The target is the CRISPR type III-B/RAMP module-associated protein Cmr5 from Thermotogota, in a sequence that may be one domain of it.

Target sequence: MPTSLELAQWAKKRVNINQDKGTEYKQLVKGLGAMIIQNGLLGTLLYLKAKSKPHHLAVMEDIFEFLKSKGVPNPQNLQFSEEKYLRLTSEVLEMNKWLRRYADILIESKDEGGRDDKRRRVQ

Starting binder, a 68-residue minibinder: SEKDRFLRSLIEFLERNPGQRRRFLRFFRRGDFDDDDDDDDDDDDDDDFKRLFKRIVRRVRRRARRRQ

Modelled complex:
């Protein structure tokens, strides 16, 4: 599949856009895959919409922008077949692997003191 | 509102796709919101997700029963 580089570049761009959402965005994308596996993509989107804090809405937008890039022009209208939905769900899970990686690289955890002291080792 | 539009779209998707409806309702049975229609206690905190999920599940169950 020639899409890994495209996914990586796309995910890096999304993390840069959301960098100001900080550790909350980073932690949310770390758990996103498990949430999708347990609750489905629709259950996950419902959760994000219900919580509605800035980082929830940022991840919801990441998902919607990804679906648009896959040819779903108004993804919030959920106008796709079940077969397309299942395929898109798998693709969102793959995309999230790259979101997690770039969030871990590009967003420092402020509670762990990552930027202001060298005494804190890696975590 | 926009929140209502998404919720409406979600319900319509589940109506069009019974397999996904069953999966969605099954998740609810395993989790925190099982069973009764109107749960007695959502007393605790302000977990808007839990309340919204319960509302969606109730609406979906009622519409599914009417189509039986």
């Amino acid at each position: 599949m020639p899409t890994s580089l495209e996914l990586a570049q796309w995910a890096k761009k999304r993390v840069n856009i959301n960098q100001d959402k900080g550790t909350e965005y980073k932690q949310l994308v770390k758990g996103l895959g498990a949430m999708i596996i347990q609750n489905g993509l629709l259950g996950t989107l419902l959760y994000l919409k219900a919580k509605s804090k800035p980082h929830h809405l940022a991840v919801m937008e990441d998902i919607f922008e990804f679906l648009k890039s896959k040819g779903v022009p108004n993804p919030q209208n959920l106008q796709f077949s079940e077969e397309k939905y299942l395929r898109l769900t798998s693709e969102v899970l793959e995309m999230n692997k790259w979101l997690r990686r770039y969030a871990d690289i590009l967003i420092e955890s402020k509670d762990e003191g990552g930027r202001d002291d060298k005494r804190r080792r890696v975590q | 509102s926009e929140k209502d539009r998404f919720l409406r779209s979600l319900i319509e998707f589940l109506e069009r796709n019974p397999g996904q409806r069953r999966r969605f309702l099954r998740f609810f049975r395993r989790g925190d919101f099982d069973d009764d229609d109107d749960d007695d206690d959502d007393d605790d905190d302000d977990d808007d997700f839990k309340r919204l999920f319960k509302r969606i599940v109730r609406r979906v169950r009622r519409r599914a029963r009417r189509r039986q």

The structures described here are models, and every verdict on binding is a prediction read from a modelled interface; nothing was measured.

Design 1: Phe6Leu

The first mutation was Phe6Leu, in the binder's first helix. The model says it weakens the interface with the target, so Phe6 stayed. In the starting design, Phe6 sat against the target's Leu45, Leu46, Met60 and Leu78, a greasy patch. Leu6 had no reliably modelled placement there. Leucine is just as hydrophobic but smaller and not aromatic, so the likely cost was lost bulk against that patch.

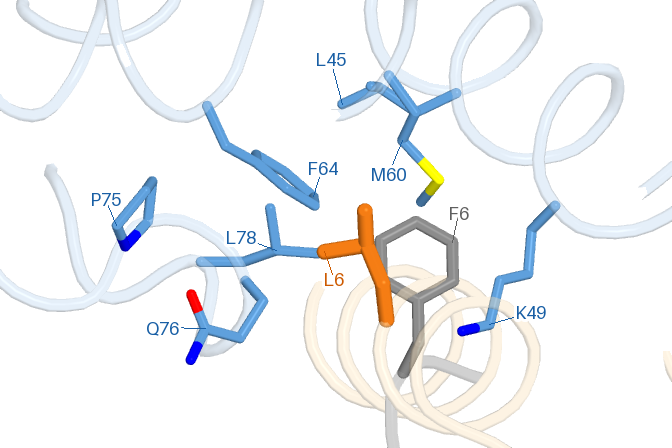
Close-up of Phe6Leu, with the old side chain in gray, the new one in orange and the target's Leu45, Lys49, Met60, Phe64, Pro75, Gln76 and Leu78 in blue. Only one of the repeated predictions is pictured each time, with dashes for its possible hydrogen bonds; some don't hold up in repeat predictions, and the text doesn't count them.

Design 2: Asp34Asn

Asp34Asn changed a residue in the long acidic loop between the binder's second and third helices. Scoring against the target places it level with the running best, a predicted tie, and Asp34 was kept. Neither the aspartate nor the asparagine held a steady contact with the target. The swap removes a negative charge while barely changing size, and at a position that touches nothing, that probably matters little.

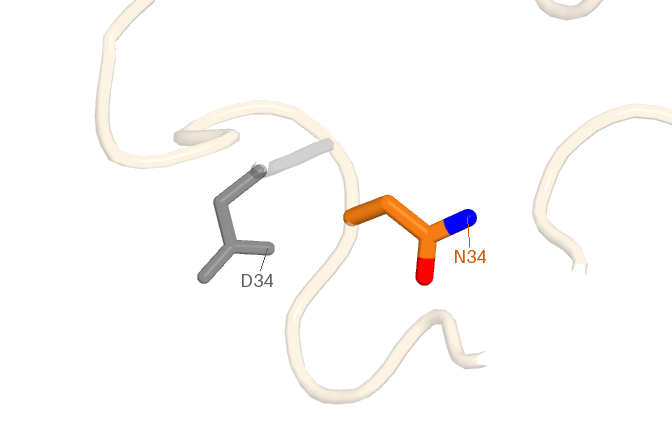
Close-up of Asp34Asn, where no target residue is close enough to be drawn.

Design 3: Asp35Trp/Asp36Gly/Asp45Gly/Asp46Asn

Four mutations came together: Asp35Trp and Asp36Gly in the loop, and Asp45Gly and Asp46Asn at the start of the third helix. It seems that the set, when placed in the running best, is favorable to binding, and all four were carried forward. None of the original aspartates had a steady contact with the target. Trp35 now packed against the target's Met35, Asn39, Gly43 and Tyr47, while Gly45 and Asn46 made only light contact around the target's Lys51. Gly36 touched nothing.

Elsewhere, the binder's Asp42 gained a salt bridge with the target's Lys53, and its Ile56 met the target's Leu46. The broad new aromatic contact is a plausible source of the predicted gain, but this design alone cannot divide the credit among the four.

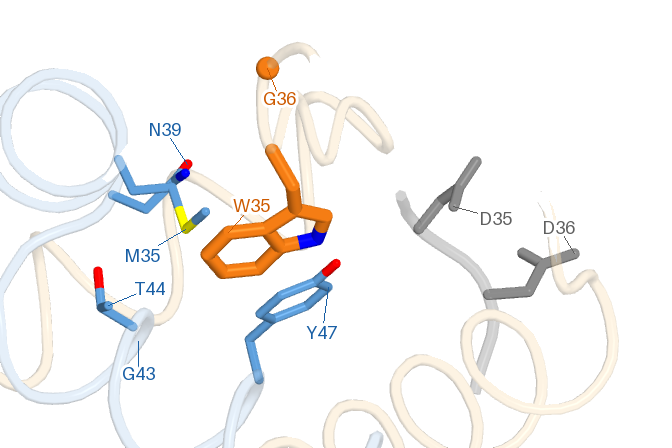
Close-up of Asp35Trp and Asp36Gly, with the target's Met35, Asn39, Gly43, Thr44 and Tyr47.

Design 4: Ser9Gly/Trp35Asp/Gly36Asp/Gly45Asp

This design put aspartate back at positions 35, 36 and 45, kept Asn46, and added Ser9Gly in the first helix. Modelled in complex with the target, the variant is seemingly a weaker binder, and none of its mutations was kept. Asp35 lost everything Trp35 had touched, and Gly9 only grazed the target's Asn77 and Leu78, where Ser9 had packed against them.

The salt bridges from the binder's Asp40 to the target's Lys51 and from Asp42 to Lys53 also disappeared, as did the contact between Ile56 and the target's Leu46. The loss of Trp35's large surface probably contributed, though Ser9Gly changed at the same time and its share is unknown.

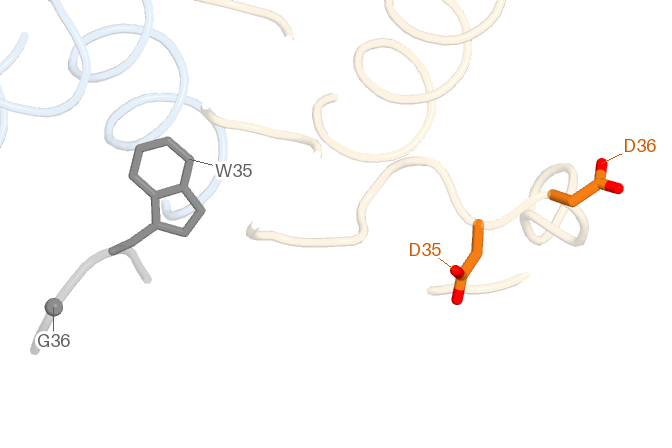
Close-up of Trp35Asp and Gly36Asp, where no target residue is close enough to be drawn.

Design 5: Asn17Asp

Asn17Asp changed the loop that follows the first helix. In silico, the variant's affinity declined relative to the running best, and Asn17 was retained. Asn17 had packed against the target's Glu82. The model gave Asp17 no dependable position there. Asparagine is neutral, whereas aspartate brings a negative charge up to a glutamate that is already negative, so repulsion between like charges is the likely reason.

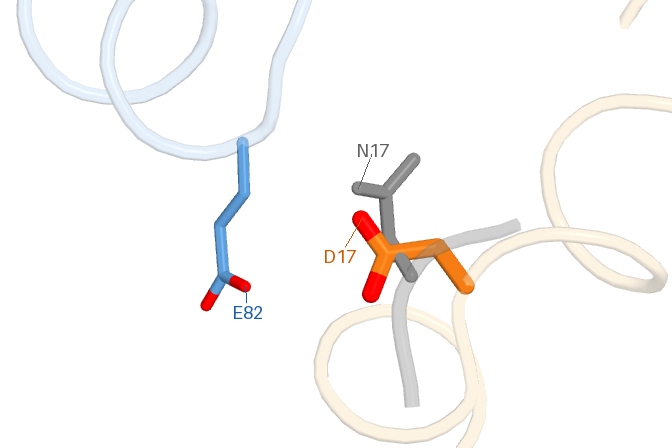
Close-up of Asn17Asp beside the target's Glu82.

Design 6: Leu10Arg

Leu10Arg placed a long, charged side chain in the middle of the first helix. Against the running best, it likely loses on binding, and by a large margin, so Leu10 remained. Leu10 had packed against the target's Leu42, Leu46 and Leu78, three hydrophobic residues. Arg10 could not be placed with confidence. Burying a positive charge among leucines, with no acidic partner recorded nearby, is expected to be costly.

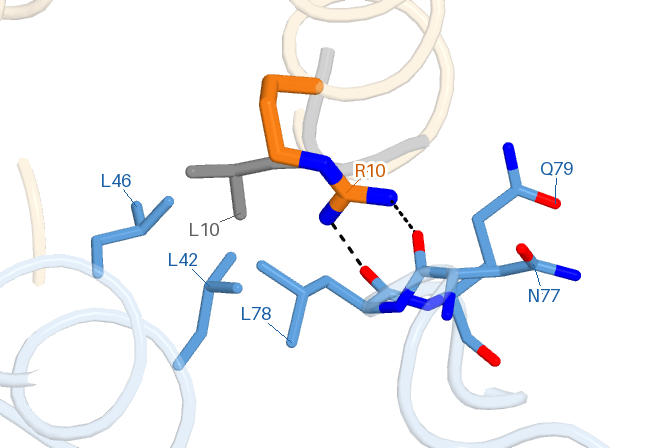
Close-up of Leu10Arg, with the target's Leu42, Leu46, Asn77, Leu78 and Gln79.

Design 7: Phe24Val

Phe24Val shortened a side chain in the second helix. The model says it weakens the interface with the target, and the running best kept Phe24. Even the phenylalanine had only light contact with the target's Gly43 and Leu46, but Val24 had no steady contact at all. Two contacts elsewhere went too: the salt bridge between the binder's Asp40 and the target's Lys51, and the packing of Ile56 on Leu46. Valine is probably too small to cover the surface that the aromatic ring reached.

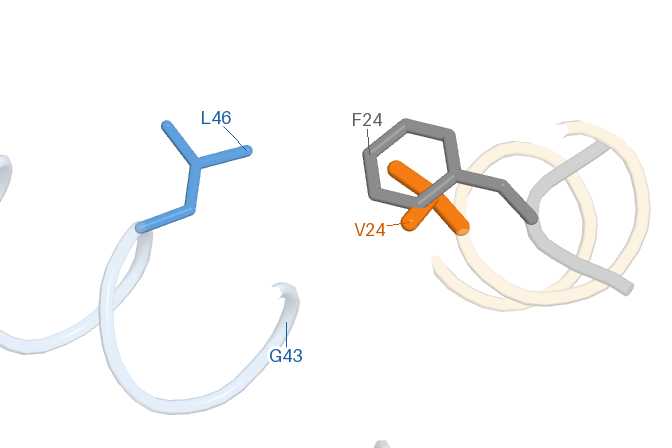
Close-up of Phe24Val, with the target's Gly43 and Leu46.

Design 8: Leu10Ile

Leu10Ile returned to the middle of the first helix with a side chain of the same size but a different shape, branched nearer the backbone. Scoring against the target places it above the running best, and Ile10 was carried forward. It packed against the same target residues as Leu10 had: Leu42, Leu46 and Leu78.

The recorded differences lay nearby. Phe6 picked up the target's Lys49 and let go of Leu78, while Ser9 gained a hydrogen bond to the backbone of the target's Gln76. The branched shape may simply suit this greasy site better, but the unchanged contacts at position 10 do not prove it.

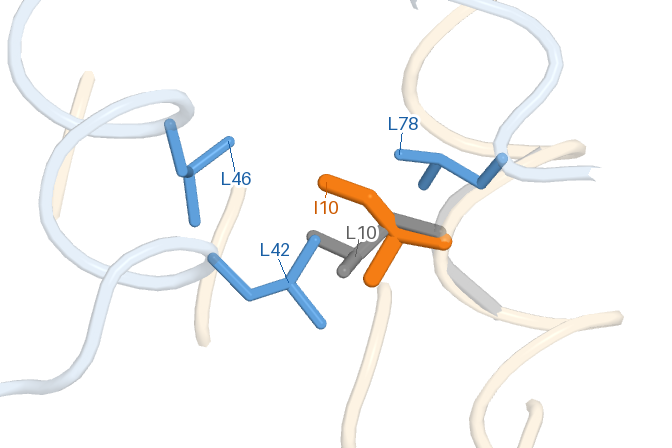
Close-up of Leu10Ile, with the target's Leu42, Leu46 and Leu78.

Design 9: Phe27Trp

Phe27Trp enlarged an aromatic residue in the second helix. It seems that the mutation, when placed in the running best, is inconsequential for binding, and Phe27 stayed. Trp27 kept the packing on the target's Asn39 and added Gly43, and the binder's Asp34 came to rest against the target's Gln38. These extra contacts brought no predicted gain. Asn39 is polar and Gly43 has no side chain, so a larger aromatic surface may find little to grip here.

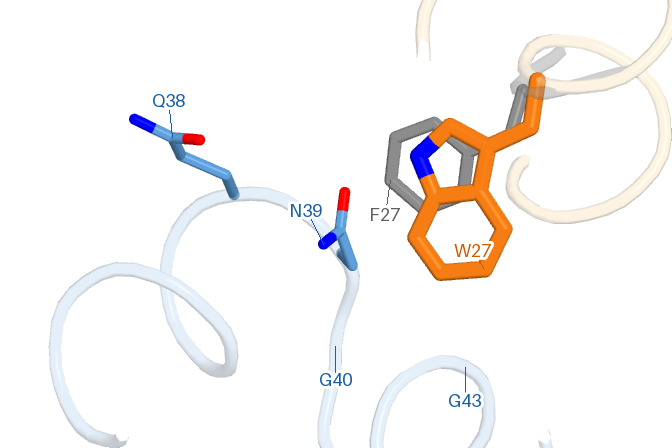
Close-up of Phe27Trp, with the target's Gln38, Asn39, Gly40 and Gly43.

Design 10: Asp34Leu

Asp34Leu replaced a charged loop residue with a greasy one. Modelled in complex with the target, the variant is seemingly no different as a binder, so Asp34 was kept. In the running best at this point, the backbone of residue 34 made a hydrogen bond to the target's Asn39, and it still did with leucine in place. Leu34 also packed against the target's Ala34, Met35 and Gln38, but Trp35 gave up its contact with Met35. The gain and the loss may roughly cancel.

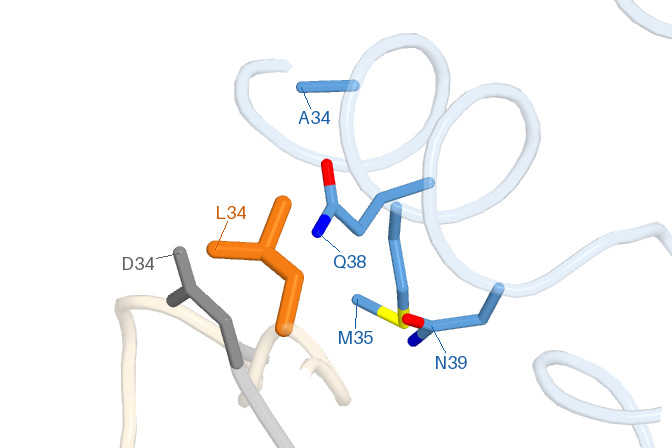
Close-up of Asp34Leu, with the target's Ala34, Met35, Gln38 and Asn39.

Design 11: Phe6Tyr

Phe6Tyr kept the aromatic ring in the first helix and added a hydroxyl group. In silico, the variant's affinity declined relative to the running best, and Phe6 held its place. Phe6 had packed on the target's Leu45, Lys49, Met60 and Gln76. Tyr6 kept Lys49 and Gln76 but lost Leu45 and Met60, the two hydrophobic partners. A polar hydroxyl is probably unwelcome in that greasy part of the site.

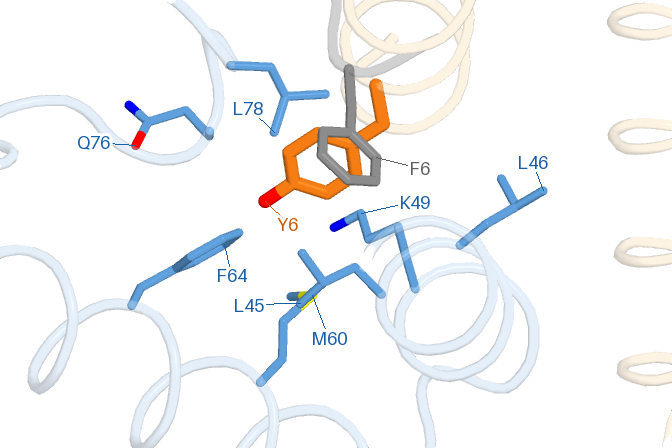
Close-up of Phe6Tyr, with the target's Leu45, Leu46, Lys49, Met60, Phe64, Gln76 and Leu78.

Design 12: Ile10Tyr

Ile10Tyr put a large aromatic residue at the central position of the first helix. Against the running best, it likely loses on binding, again by a large margin, and Ile10 stayed. Ile10's packing on the target's Leu42, Leu46 and Leu78 was gone, and Tyr10 had no trustworthy placement. Tyrosine is both bulkier and more polar than isoleucine. Either property could explain the predicted loss, and this design does not separate them.

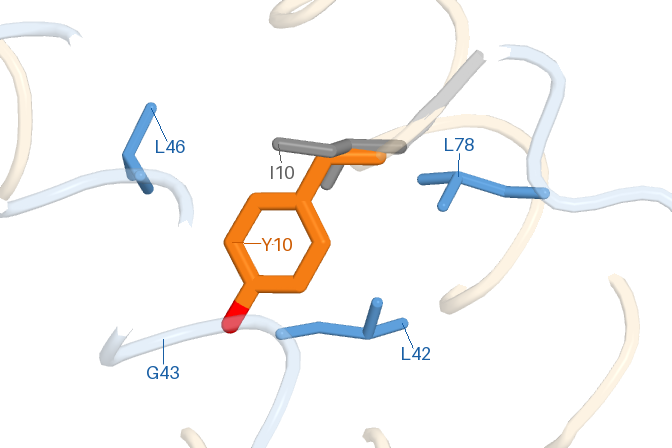
Close-up of Ile10Tyr, with the target's Leu42, Gly43, Leu46 and Leu78.

Design 13: Val57Ala

Val57Ala trimmed a side chain in the third helix. The model says it strengthens the interface with the target, and Ala57 was carried forward. Neither valine nor alanine had a steady contact with the target, so the effect cannot come from direct contact at this position.

The changes appeared in the loop. The binder's Asp39 gained a salt bridge with the target's Lys53, and Asp42 gained both packing and a salt bridge with Lys51. Ser9 lost its hydrogen bond to the backbone of Gln76. More charge pairing with the lysines may account for the predicted gain, but how residue 57 would bring it about is not clear from the contacts.

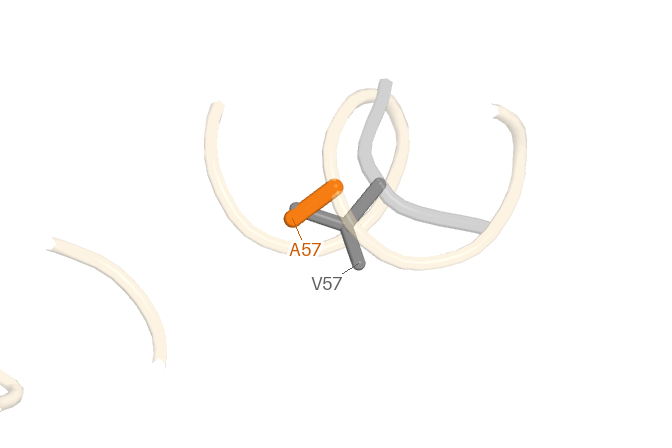
Close-up of Val57Ala, where no target residue is close enough to be drawn.

Design 14: Ile10Val

Ile10Val made the central residue of the first helix slightly smaller while keeping it hydrophobic and branched. Scoring against the target places it below the running best, so Ile10 remained. Val10 still packed on the target's Leu42, Leu46 and Leu78, and Phe6 added Leu46. However, the salt bridges from the binder's Asp39 to Lys53 and from Asp42 to Lys51 were lost, along with Asp42's packing on Lys51. Valine's smaller size may fill the site less fully, though the list of contacts at position 10 does not show it.

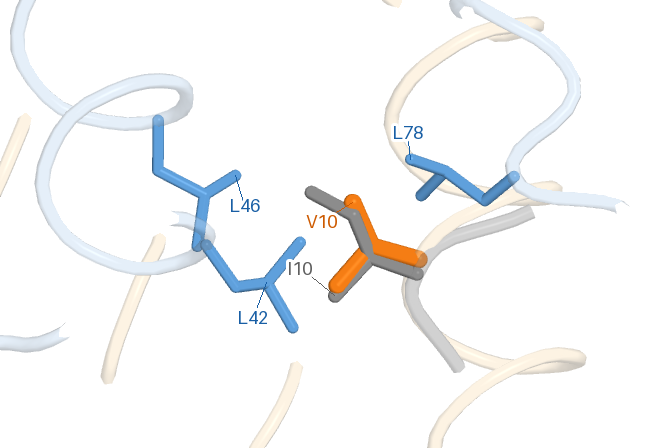
Close-up of Ile10Val, with the target's Leu42, Leu46 and Leu78.

Design 15: Asp42Glu

Asp42Glu kept the negative charge in the loop but lengthened the side chain. It seems that the mutation, when placed in the running best, is unfavorable to binding, and Asp42 was retained. Asp42 had been busy: salt bridges with the target's Lys51 and Lys53, packing on both, and a hydrogen bond from its backbone to Lys51. Glu42 had no steady contact with the target.

Away from the mutation, Ile10 lost its contact with the target's Leu42, and Asp38 lost its contact with Leu28. Since the charge is unchanged, the extra length is the likely problem.

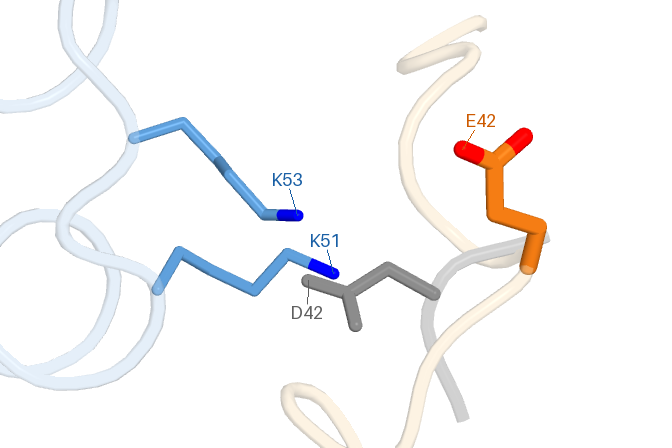
Close-up of Asp42Glu, with the target's Lys51 and Lys53.

Design 16: Phe6Met/Arg16Phe/Phe33Leu/Ile56Val

Four mutations were combined: Phe6Met and Arg16Phe in the first helix, Phe33Leu in the loop and Ile56Val in the third helix. Modelled in complex with the target, the variant is seemingly a much weaker binder, and all four were dropped. Met6 kept the target's Leu45 and Lys49 but lost Met60 and Gln76. Phe16 could not replace the hydrogen bond that Arg16 had made to the backbone of the target's Leu78. Val56 lost Ile56's packing on Leu46, while Leu33 grazed Asn39 much as Phe33 had.

Ile10 and Phe13 also let go of Leu78, and Leu14 let go of Leu42. New contacts from Glu2 to Gln76 and from Phe13 to Glu82 evidently did not compensate. Losing several contacts at once fits the size of the predicted drop, but the share of each mutation is unknown.

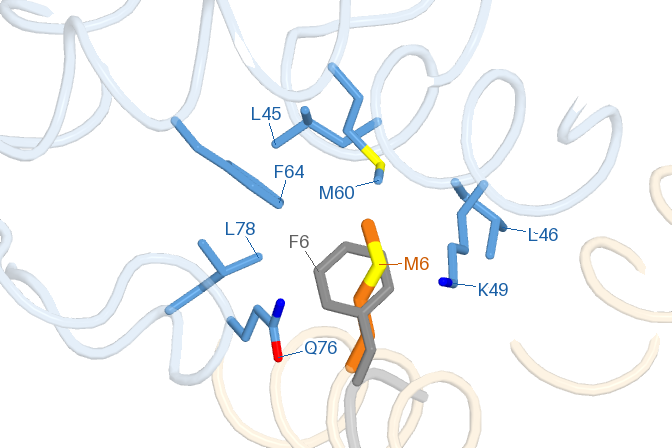
Close-up of Phe6Met, with the target's Leu45, Leu46, Lys49, Met60, Phe64, Gln76 and Leu78.

Design 17: Phe27Ile

Phe27Ile replaced an aromatic residue in the second helix with a smaller, branched one. In silico, the variant's affinity improved over the running best, and Ile27 was carried forward. Phe27 had packed on the target's Gln38 and Asn39; Ile27 kept only Asn39. The binder's Arg30 gained a hydrogen bond to Asn39.

Several contacts were lost: the hydrogen bond from Asp34's backbone to Asn39, Trp35's packing on Thr44, and Asp38's on Leu28. On balance the contacts do not explain the gain. The smaller side chain may leave Asn39 freer to pair with Arg30, but that is only a possibility.

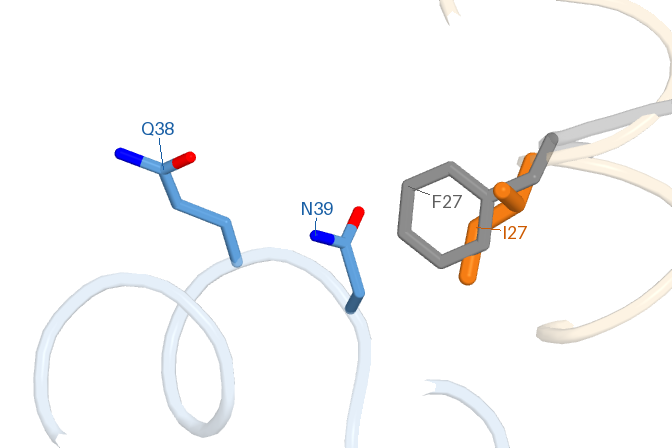
Close-up of Phe27Ile, with the target's Gln38 and Asn39.

Design 18: Asp34Asn

Asp34Asn was tried again, now in a binder that had changed at several other positions. Against the running best, it likely ties on binding, and Asp34 was kept. As in the starting design, neither the aspartate nor the asparagine had a steady contact with the target. Losing one negative charge here again appears to matter little.

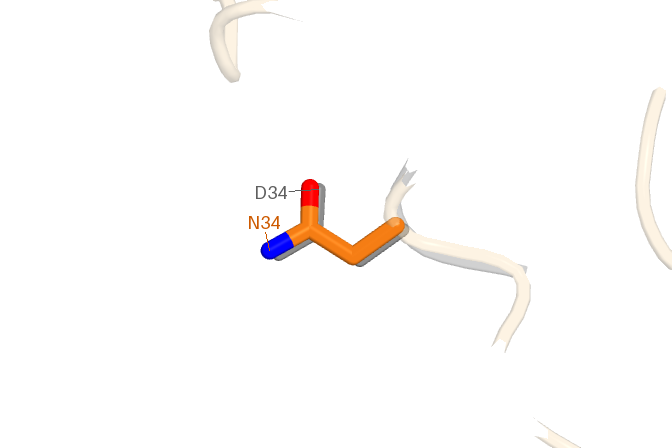
Close-up of Asp34Asn in the later binder, where no target residue is close enough to be drawn.

Design 19: Asp38Glu

Asp38Glu lengthened another acidic residue in the loop without changing its charge. The model says it leaves the interface with the target intact, and Asp38 stayed. Neither side chain had a steady contact with the target. With no partner to lose and the same charge, the extra length probably has little to act on.

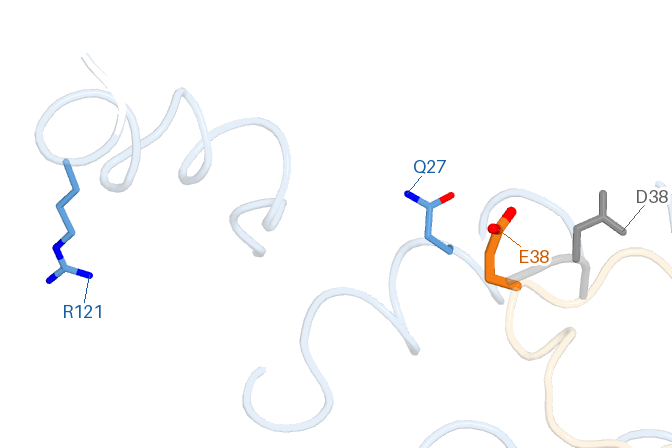
Close-up of Asp38Glu, with the target's Gln27 and Arg121.

The overall best

The best design is the one that gained Phe27Ile. Relative to the start, it carries Leu10Ile, Phe27Ile, Asp35Trp, Asp36Gly, Asp45Gly, Asp46Asn and Val57Ala, and its predicted improvement over the starting binder is large.

Final binder: SEKDRFLRSIIEFLERNPGQRRRFLRIFRRGDFDWGDDDDDDDDGNDDFKRLFKRIARRVRRRARRRQ

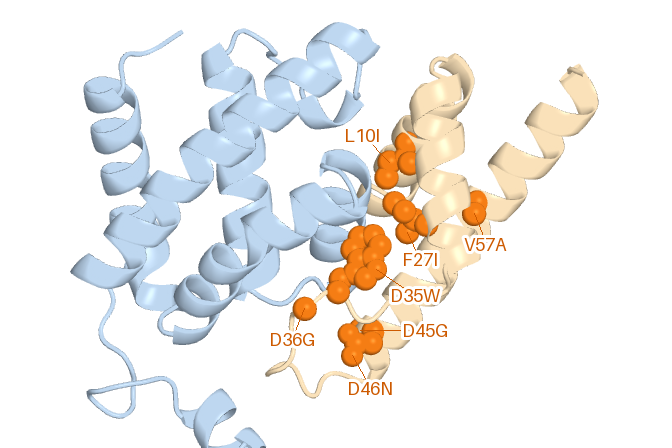
The whole final complex, with the target in pale blue, the binder in pale orange, and the side chains that differ from the start shown as orange spheres.

What this target wants from a binder

The predictions favor a first helix that presents a hydrophobic face to the target's Leu42, Leu45, Leu46, Met60 and Leu78. Position 10 is the most demanding place tested. Isoleucine was preferred to leucine and valine, while arginine and tyrosine were both heavily penalized, so the advice is a mid-sized, purely hydrophobic side chain. Position 6 favors phenylalanine: leucine and tyrosine each fared worse alone, and methionine appeared only within a losing group. Phe13 also packs on this surface in the final model but was never tested.

At the edges of that face, polarity and charge count. Position 17, near the target's Glu82, favors neutral asparagine over aspartate. Arg16's hydrogen bond to the backbone of Leu78 looks worth keeping, although its loss was only seen alongside three other changes.

In the second helix, position 24 favors phenylalanine over valine. Position 27, beside the polar Asn39, favors isoleucine, and enlarging its phenylalanine to tryptophan gained nothing.

The loop seems to want one large aromatic and well-placed acids. Trp35 reaches Met35, Asn39, Gly43 and Tyr47 on the target, and the designs that gained and lost it moved accordingly, though always with other mutations. Asp42 faces the target's Lys51 and Lys53, where aspartate is favored over the longer glutamate. Positions 34 and 38 look tolerant of the changes tried, so they offer little leverage. In the third helix, alanine is favored at position 57 for reasons the contacts leave open.

The things to avoid, on these predictions, are charge or added polarity against the leucine-rich surface, a negative charge beside Glu82, and trimming the aromatics at positions 6 and 24. A longer list of contacts is not a reliable guide by itself: Phe27Trp added contacts without a predicted benefit, and Phe27Ile was favored despite losing several.